User: The target is a YkgJ family cysteine cluster protein from Archaeoglobaceae.

Target sequence: MEVRMRCAEIACHECCIETEMQLSEEDVRRIERLGYSRDEFSVEMDGVRVLRNVDGKCYFLKDGKCSIYKHRPKGCRFYPVIYDVERNRATVHDFCPLWKEVKPATVKKVEKELIRHIEDVYGVGLR

Starting minibinder: QRFNLYLGEKSSRVKQNDKYKVFVFYSKRGASLVVYDKKTGEWSEPIYVSNEEEVERVIKEILQ

The two are predicted to dock like this:
């Protein structure tokens, strides 16, 4: 499941600038099956594996587009829908220039999968 | 003003030991730390600090 955004239509790739999107092992293996080594596209930071940046941009950002778009990490598929630990619910990150286009129904549709993904990445239980 | 305590975007770090996970959420004004107790599954109230030296000091106290 994913949050569909119009980023390509307006040439927007802000979420790929200085991104450190967290990867589950499933995300890493999916990308490895495309022929990449995990250490070329990601790095471990404090026990969590995150996307690597090259010159301040995601490793996979090529010519203003994600070169592995159909195989994106789950966090990238849900973004700008993210989890608010304080309010215990999914929300929309207003850093994304297109955040206002995300409907409340879309947030509800992805919330359960988002929660499972975050619990998997961090090894926690969310409330 | 509130800090946004978001998971699934790029601004958080995690430090841990056998008992706790400490999540660090950065903002322009400083950082918020939230502690997850691995045994109970409980999340703490946020701990607000103003700079990286305080972040490291508080992490050290929690995880000693």
């Amino acid at each position: 499941m994913e949050v569909r955004m119009r980023c390509a239509e307006i040439a927007c790739h802000e979420c790929c600038i200085e991104t450190e999107m967290q990867l589950s092992e499933e995300d890493v293996r999916r990308i490895e099956r495309l022929g990449y080594s995990r250490d070329e596209f990601s790095v471990e930071m404090d026990g969590v594996r995150v996307l690597r940046n090259v010159d301040g941009k995601c490793y996979f950002l090529k010519d203003g587009k994600c070169s592995i778009y159909k195989h994106r990490p789950k966090g990238c598929r849900f973004y700008p829908v993210i989890y608010d630990v304080e309010r215990n619910r999914a929300t929309v990150h207003d850093f994304c220039p297109l955040w206002k286009e995300v409907k409340p129904a879309t947030v509800k549709k992805v919330e359960k999968e988002l929660i499972r993904h975050i619990e998997d990445v961090y090894g926690v239980g969310l409330r | 003003q509130r800090f946004n305590l978001y998971l699934g975007e790029k601004s958080s770090r995690v430090k841990q030991n056998d008992k706790y996970k400490v999540f660090v959420f950065y903002s322009k004004r400083g950082a918020s730390l939230v502690v997850y107790d691995k045994k109970t599954g409980e999340w703490s109230e946020p701990i607000y600090v103003s700079n990286e030296e305080e972040v490291e000091r508080v992490i050290k106290e929690i995880l000693q």

Advisor: All structures and binding changes here are computed predictions, not lab measurements.

User: The first round swaps in K10I and Y36R. Binder K10 hydrogen-bonds to the backbone of target I17 and E18; binder Y36 touches target V124 and bonds to G125's backbone. Is the predicted effect enhancing, neutral or detrimental?

Advisor: Strongly detrimental. No reliable binding arrangement emerges. The lost hydrogen bonds may matter, but neither swap is isolated.

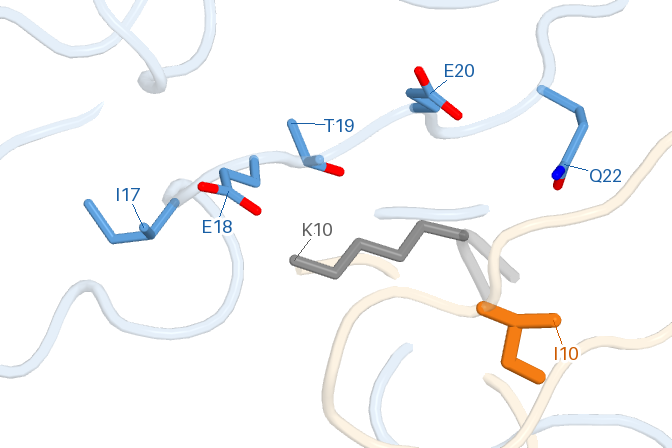
K10I overlaid on the earlier pose, old side chain gray and new orange, with target I17, E18 and T19 in blue. In every panel, a dashed line is a polar contact in that particular model; some don't hold up in repeat predictions, and the text doesn't count them.

User: Do F3R and E9G improve predicted binding, or are they a liability? F3 grazes target E86; E9 contacts target I82 and H93, and its backbone bonds to Q22.

Advisor: They improve predicted binding and carry forward. R3 still grazes E86, and G9 keeps only the Q22 bond. Shedding negative charge may suit this acidic target, though the contacts don't explain the gain.

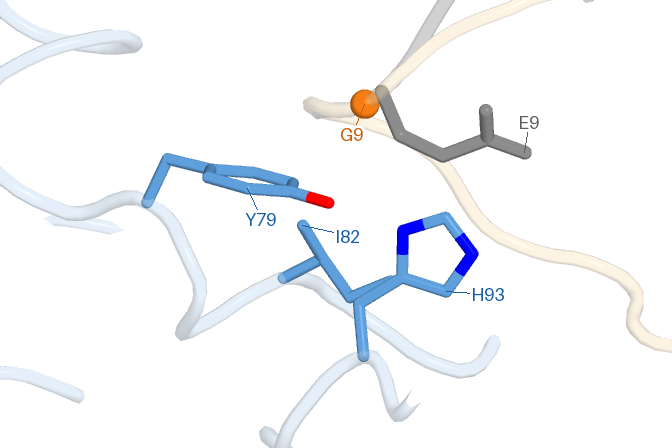
E9G beside target Y79, I82 and H93.

User: Does G9W, replacing that Q22-bonded glycine, give stronger predicted binding than the best design so far?

Advisor: No, modelled binding is about equal, so G9 stays. W9 keeps the bond and reaches target Y79, H93 and F95, but binder K10 loses its bond to target I17, perhaps cancelling the benefit.

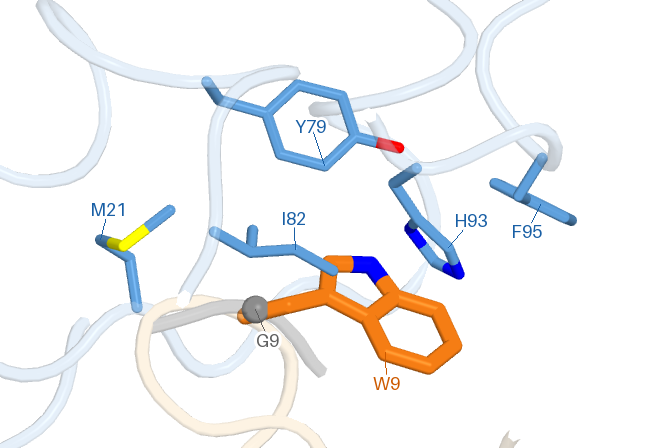
G9W with target Y79, H93 and F95.

User: P46 only brushes target E86. Is P46N predicted to be the better binder?

Advisor: No, predicted worse. N46 makes no lasting target contact. Proline's rigidity may help shape this binder loop.

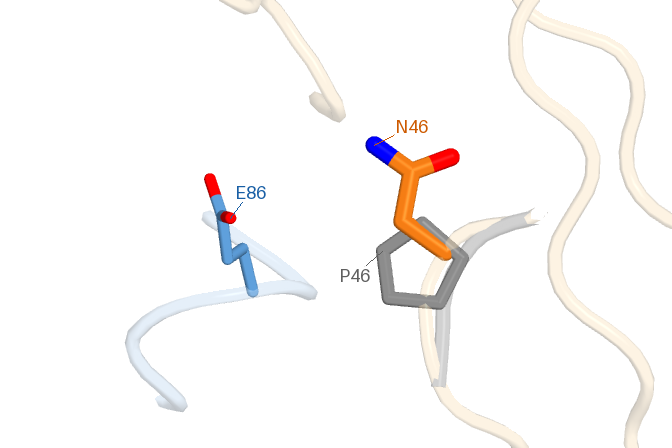
P46N near target E86.

User: F23, on the binder's second strand, rests against target Y122 and V124. How would you classify F23M?

Advisor: Severely detrimental to predicted affinity, leaving no dependable pose. Flexible methionine probably cannot replace a flat ring against this hydrophobic patch.

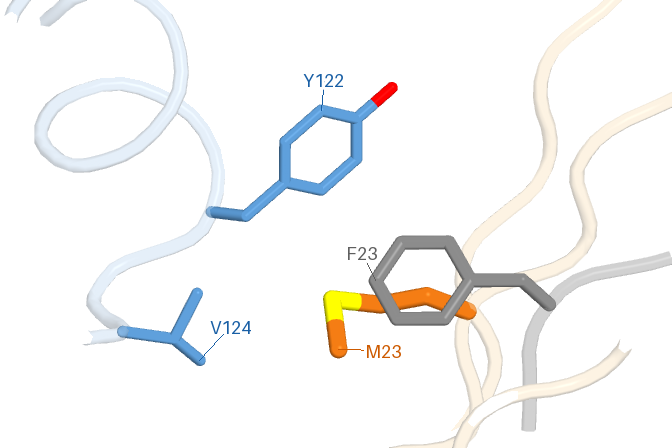
F23M with target Y122 and V124.

User: Do L7F and W43F help or hurt? L7 contacts target V85, I118 and Y122; W43 covers target V85, V124 and L126 and bonds to G125's backbone.

Advisor: They hurt predicted binding. F7 adds packing against target Y83, but F43 loses V85 and the G125 bond. Phenylalanine lacks tryptophan's NH donor, a plausible cause, though either swap could contribute.

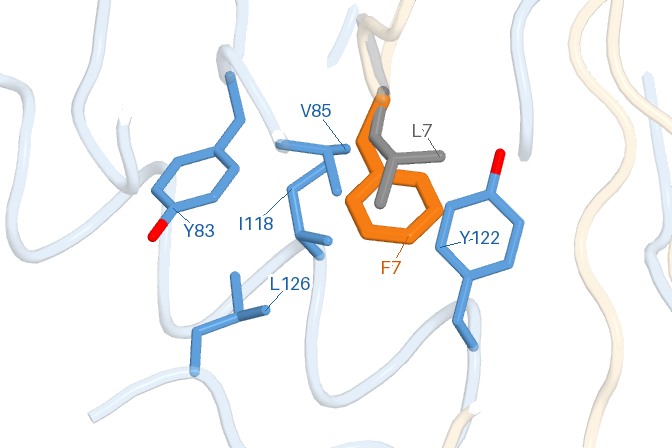
L7F among target Y83, V85, I118 and Y122.

User: Do F25Y and Y36F strengthen binding? F25 skims target V85, while Y36 meets target V124 and G125.

Advisor: No, predicted binding weakens sharply, and the binder's placement becomes uncertain. F36 lacks the hydroxyl for the G125 bond, but this round cannot separate that from F25Y.

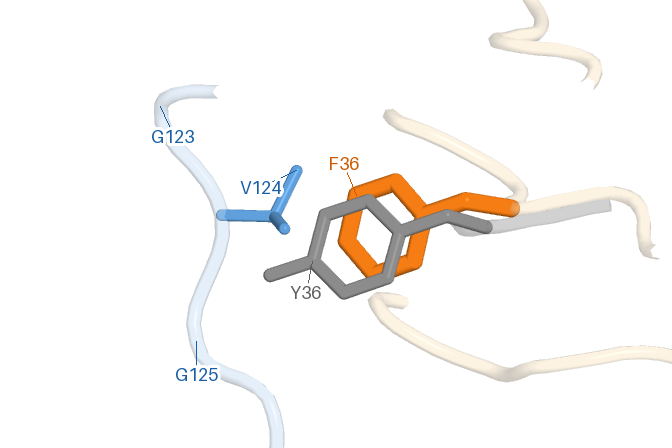
Y36F beside target G123, V124 and G125.

User: Is a variant with R2K and L5Y predicted to bind better? R2 sits near the like-charged target R87; L5 pairs backbones with target V85 and touches E86.

Advisor: No, predicted far worse. K2 has no stable contact, Y5 keeps V85 but loses E86, and binder G9 releases target Q22. Despite new bonds elsewhere, the bulky ring may displace the loop.

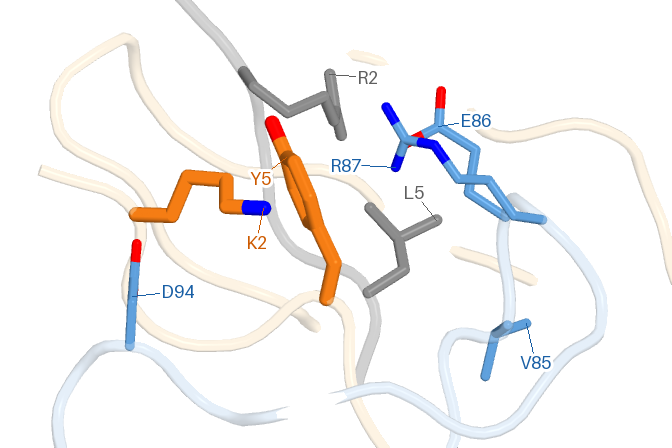
L5Y and R2K with target V85, E86 and R87.

User: How do you classify L7W with K10Y? L7 pairs backbones with target Y83 amid hydrophobic neighbours; K10 now bonds to target I17 and touches F95.

Advisor: Highly detrimental in the prediction. W7 adds packing with target Y83 and L126, and Y10 moves to H93, but binder L5 loses target E86 and G9 loses Q22. Larger rings may pry the loop out of position.

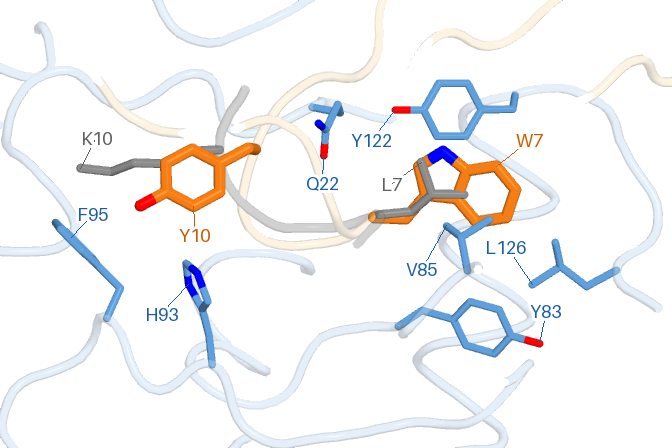
L7W and K10Y with target Y83, H93 and L126.

User: Is F25Y alone, at the edge of target V85, an improvement or a liability?

Advisor: A major predicted liability, so it could account for the earlier loss with Y36F. Y25 holds no target contact, and nearby contacts rearrange. The hydroxyl may be poorly accommodated in a nonpolar spot.

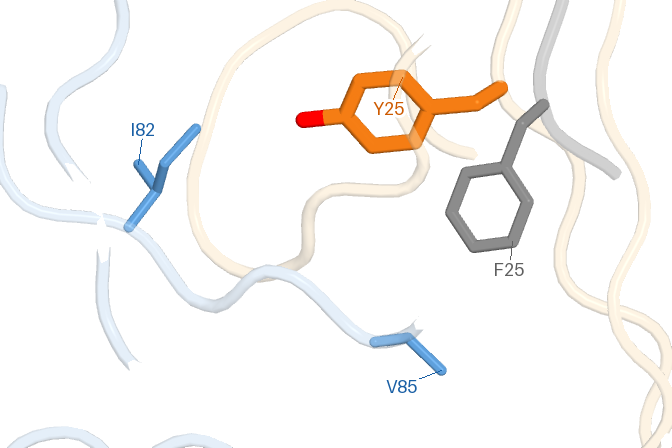
F25Y near target I82 and V85.

User: V34, on the third strand, also grazes target V85. Does V34Y bring stronger binding?

Advisor: No, expected binding is much weaker. Y34 presses against V85, but binder Y6 loses target D84 and T91, suggesting that the added bulk shifts the interface.

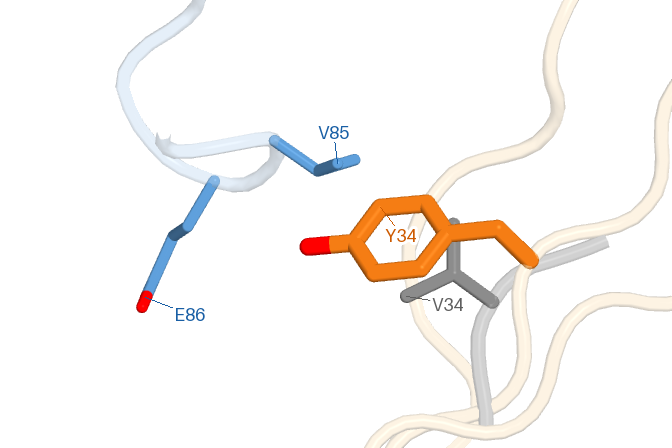
V34Y beside target V85 and E86.

User: This round pairs R2K, near target R87, with K10F, replacing the lysine on target I17 and F95. Is it predicted to be better?

Advisor: No, predicted worse. K2 again lacks a partner, and F10 touches target C15, T19, Y79, H93 and F95 without the I17 bond. Extra packing may not repay the lost polar contact, though R2K could share responsibility.

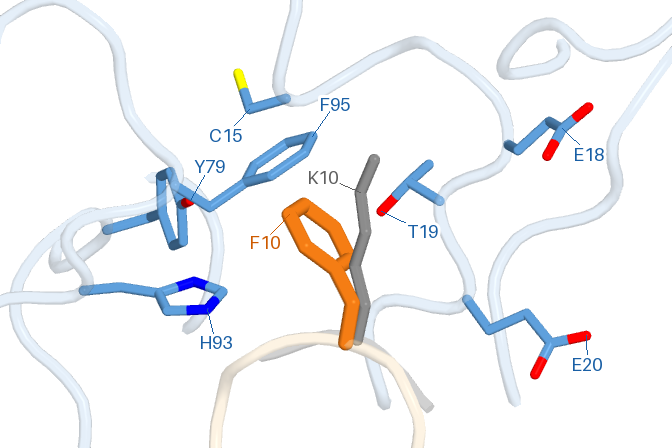
K10F among target C15, T19, Y79, H93 and F95.

User: What is the effect of L5P with K21E? L5 bonds to the backbone of target V85, and K21 to that of target Y122.

Advisor: Predicted to be very detrimental, with no convincing complex. Proline lacks a backbone NH and glutamate cannot donate as lysine does, so both bonds may be lost.

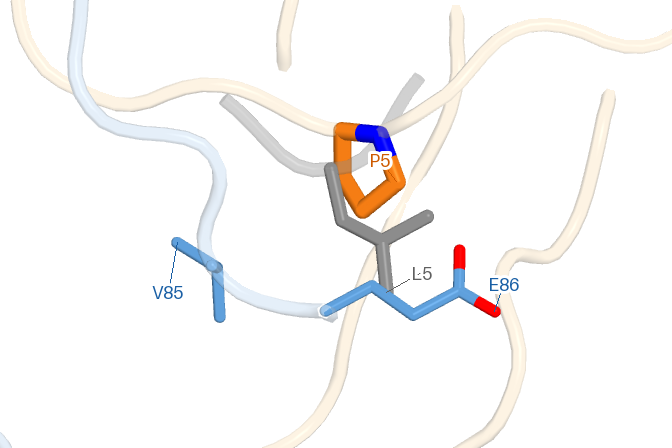
L5P with target V85 and E86.

User: Do G9Y and S27E help or hinder? G9 bonds to target Q22, while S27 has no regular partner.

Advisor: Neither; predicted binding is similar, and they aren't kept. E27 stays unengaged. Y9 retains Q22 and adds target Y79 and H93, while binder K10 loses target I17, apparently the same trade as with G9W.

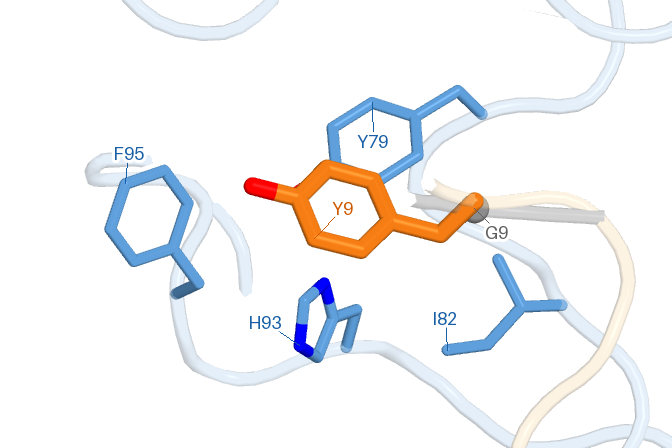
G9Y with target Y79 and H93.

User: Do K15M and F23V tighten binding? In the starting design, K15 forms a salt bridge with target D46, and F23 lies against target Y122 and V124.

Advisor: No, computed binding drops steeply, with no settled pose. Given F23M, losing the ring is probably enough; K15M's share is unknown.

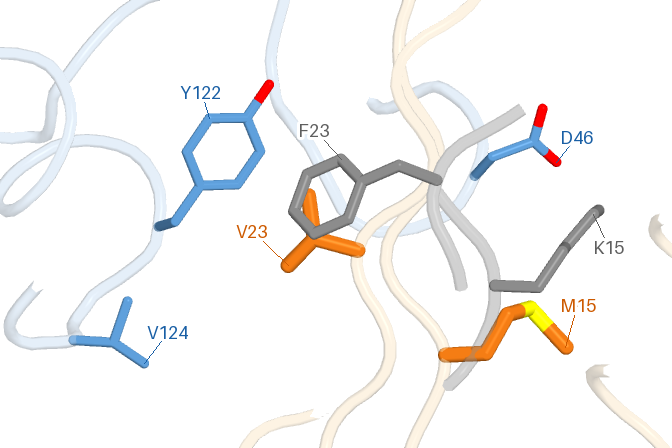
F23V and K15M with target D46, Y122 and V124.

User: Is R13F with W43A predicted to bind better? R13 forms a salt bridge with target D46, and W43 spans target V85 and V124 through L126.

Advisor: No, predicted much worse, and no trustworthy pose remains. Removing both a charge pair and a broad hydrophobic surface likely costs too much.

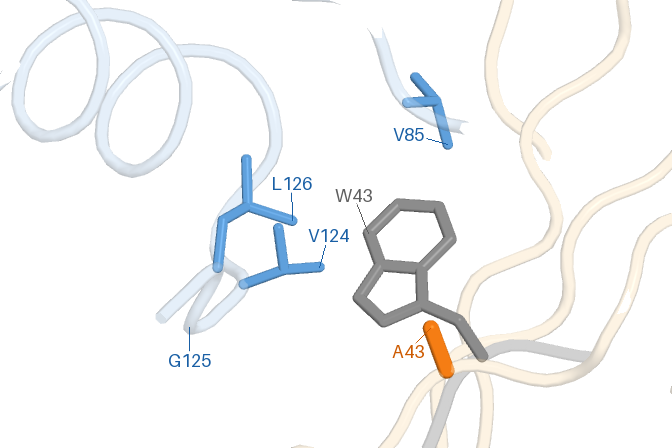
W43A with target V85, V124, G125 and L126.

User: V14, on the first strand, leans on target Y122. Is V14I enhancing, neutral or detrimental?

Advisor: Enhancing for predicted affinity, and it joins the best design so far. I14 keeps Y122 and gains a backbone bond to target D46, while binder Y48 bonds to target E86. The slightly larger branched side chain may seat the strand better.

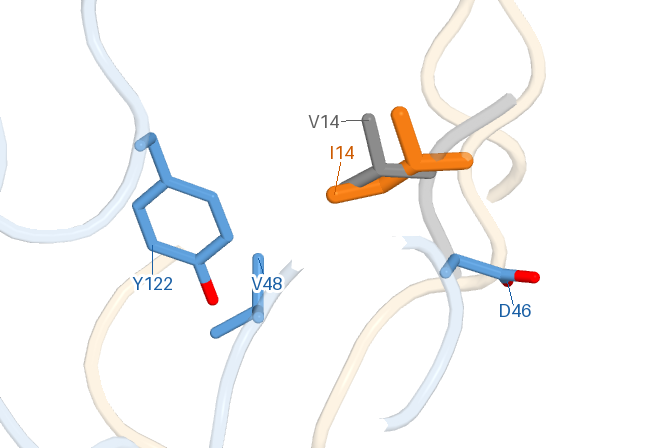
V14I with target D46, V48 and Y122.

User: Are I14K and E42L a gain or a liability? I14 meets target D46 and Y122; E42 has no consistent contact.

Advisor: A large predicted liability, leaving the pose unresolved. A charge at the hydrophobic Y122 contact is the likelier cause, though E42L isn't excluded.

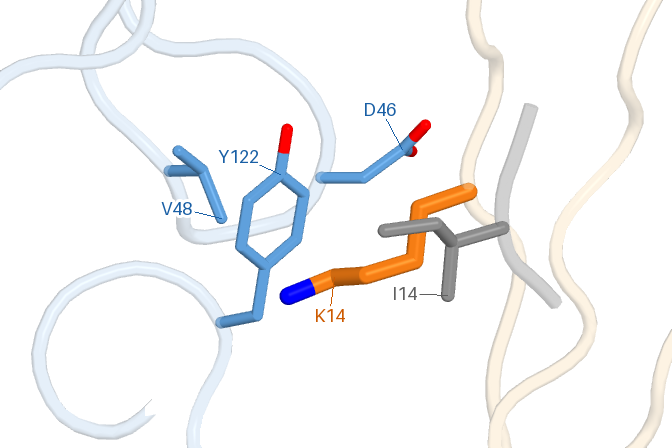
I14K with target D46, V48 and Y122.

User: Do L5T and S11Q bring stronger binding than the best design so far? L5 contacts target V85 and E86, and S11 touches target E20.

Advisor: Yes, stronger binding is predicted, and both stay. T5 keeps those contacts and adds a hydrogen bond to target D84. Q11 retains E20, reaches target M45, V48 and V50, and bonds to Q22 and Y122. Threonine's hydroxyl and glutamine's reach may both contribute.

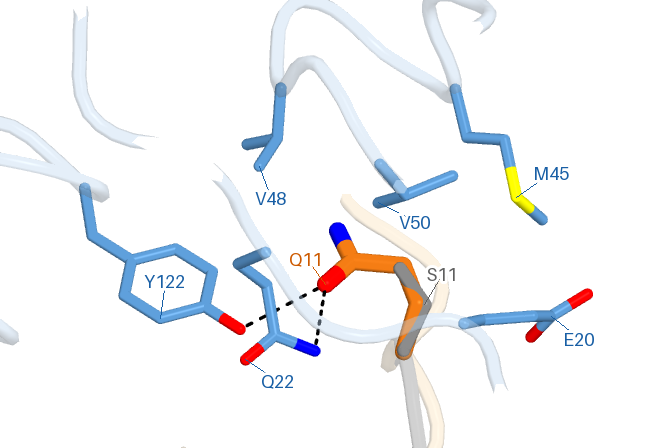
S11Q among target E20, Q22, M45, V48, V50 and Y122.

User: Which design is best overall?

Advisor: The one carrying F3R, L5T, E9G, S11Q and V14I, predicted to bind far better than the start, with a confidently modelled interface.

Final sequence: QRRNTYLGGKQSRIKQNDKYKVFVFYSKRGASLVVYDKKTGEWSEPIYVSNEEEVERVIKEILQ

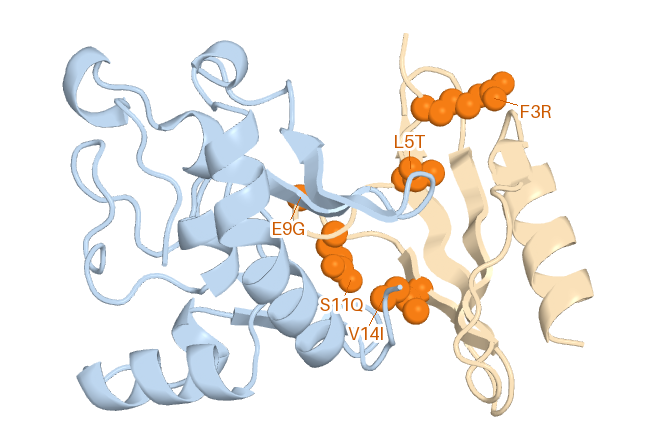
The final complex, target pale blue and binder pale orange, with changed side chains as orange spheres.

User: What does this target want from a binder?

Advisor: The predictions favor a binder loop that pairs backbones with target V85 and Y83 through positions 5 and 7, with aromatic Y6 against target I82 and H93 and a moderately sized hydrophobe at 7. Hydrogen-bonding T5 and Q11 are favored as a pair. Position 9 accepts glycine or a large aromatic.

Around target Y122 through L126, they favor a branched hydrophobe at binder position 14, phenylalanine at 23, and K21, Y36 and W43 as donors to the target backbone.

They argue against losing the binder's F23 ring or P46, adding a hydroxyl at 25, or putting tyrosine at 34. Paired swaps also caution against aromatics at 5, 7 and 10, proline at 5, charge at 14 and shrinking W43. More contact alone does not ensure better predicted binding, especially when it displaces existing hydrogen bonds.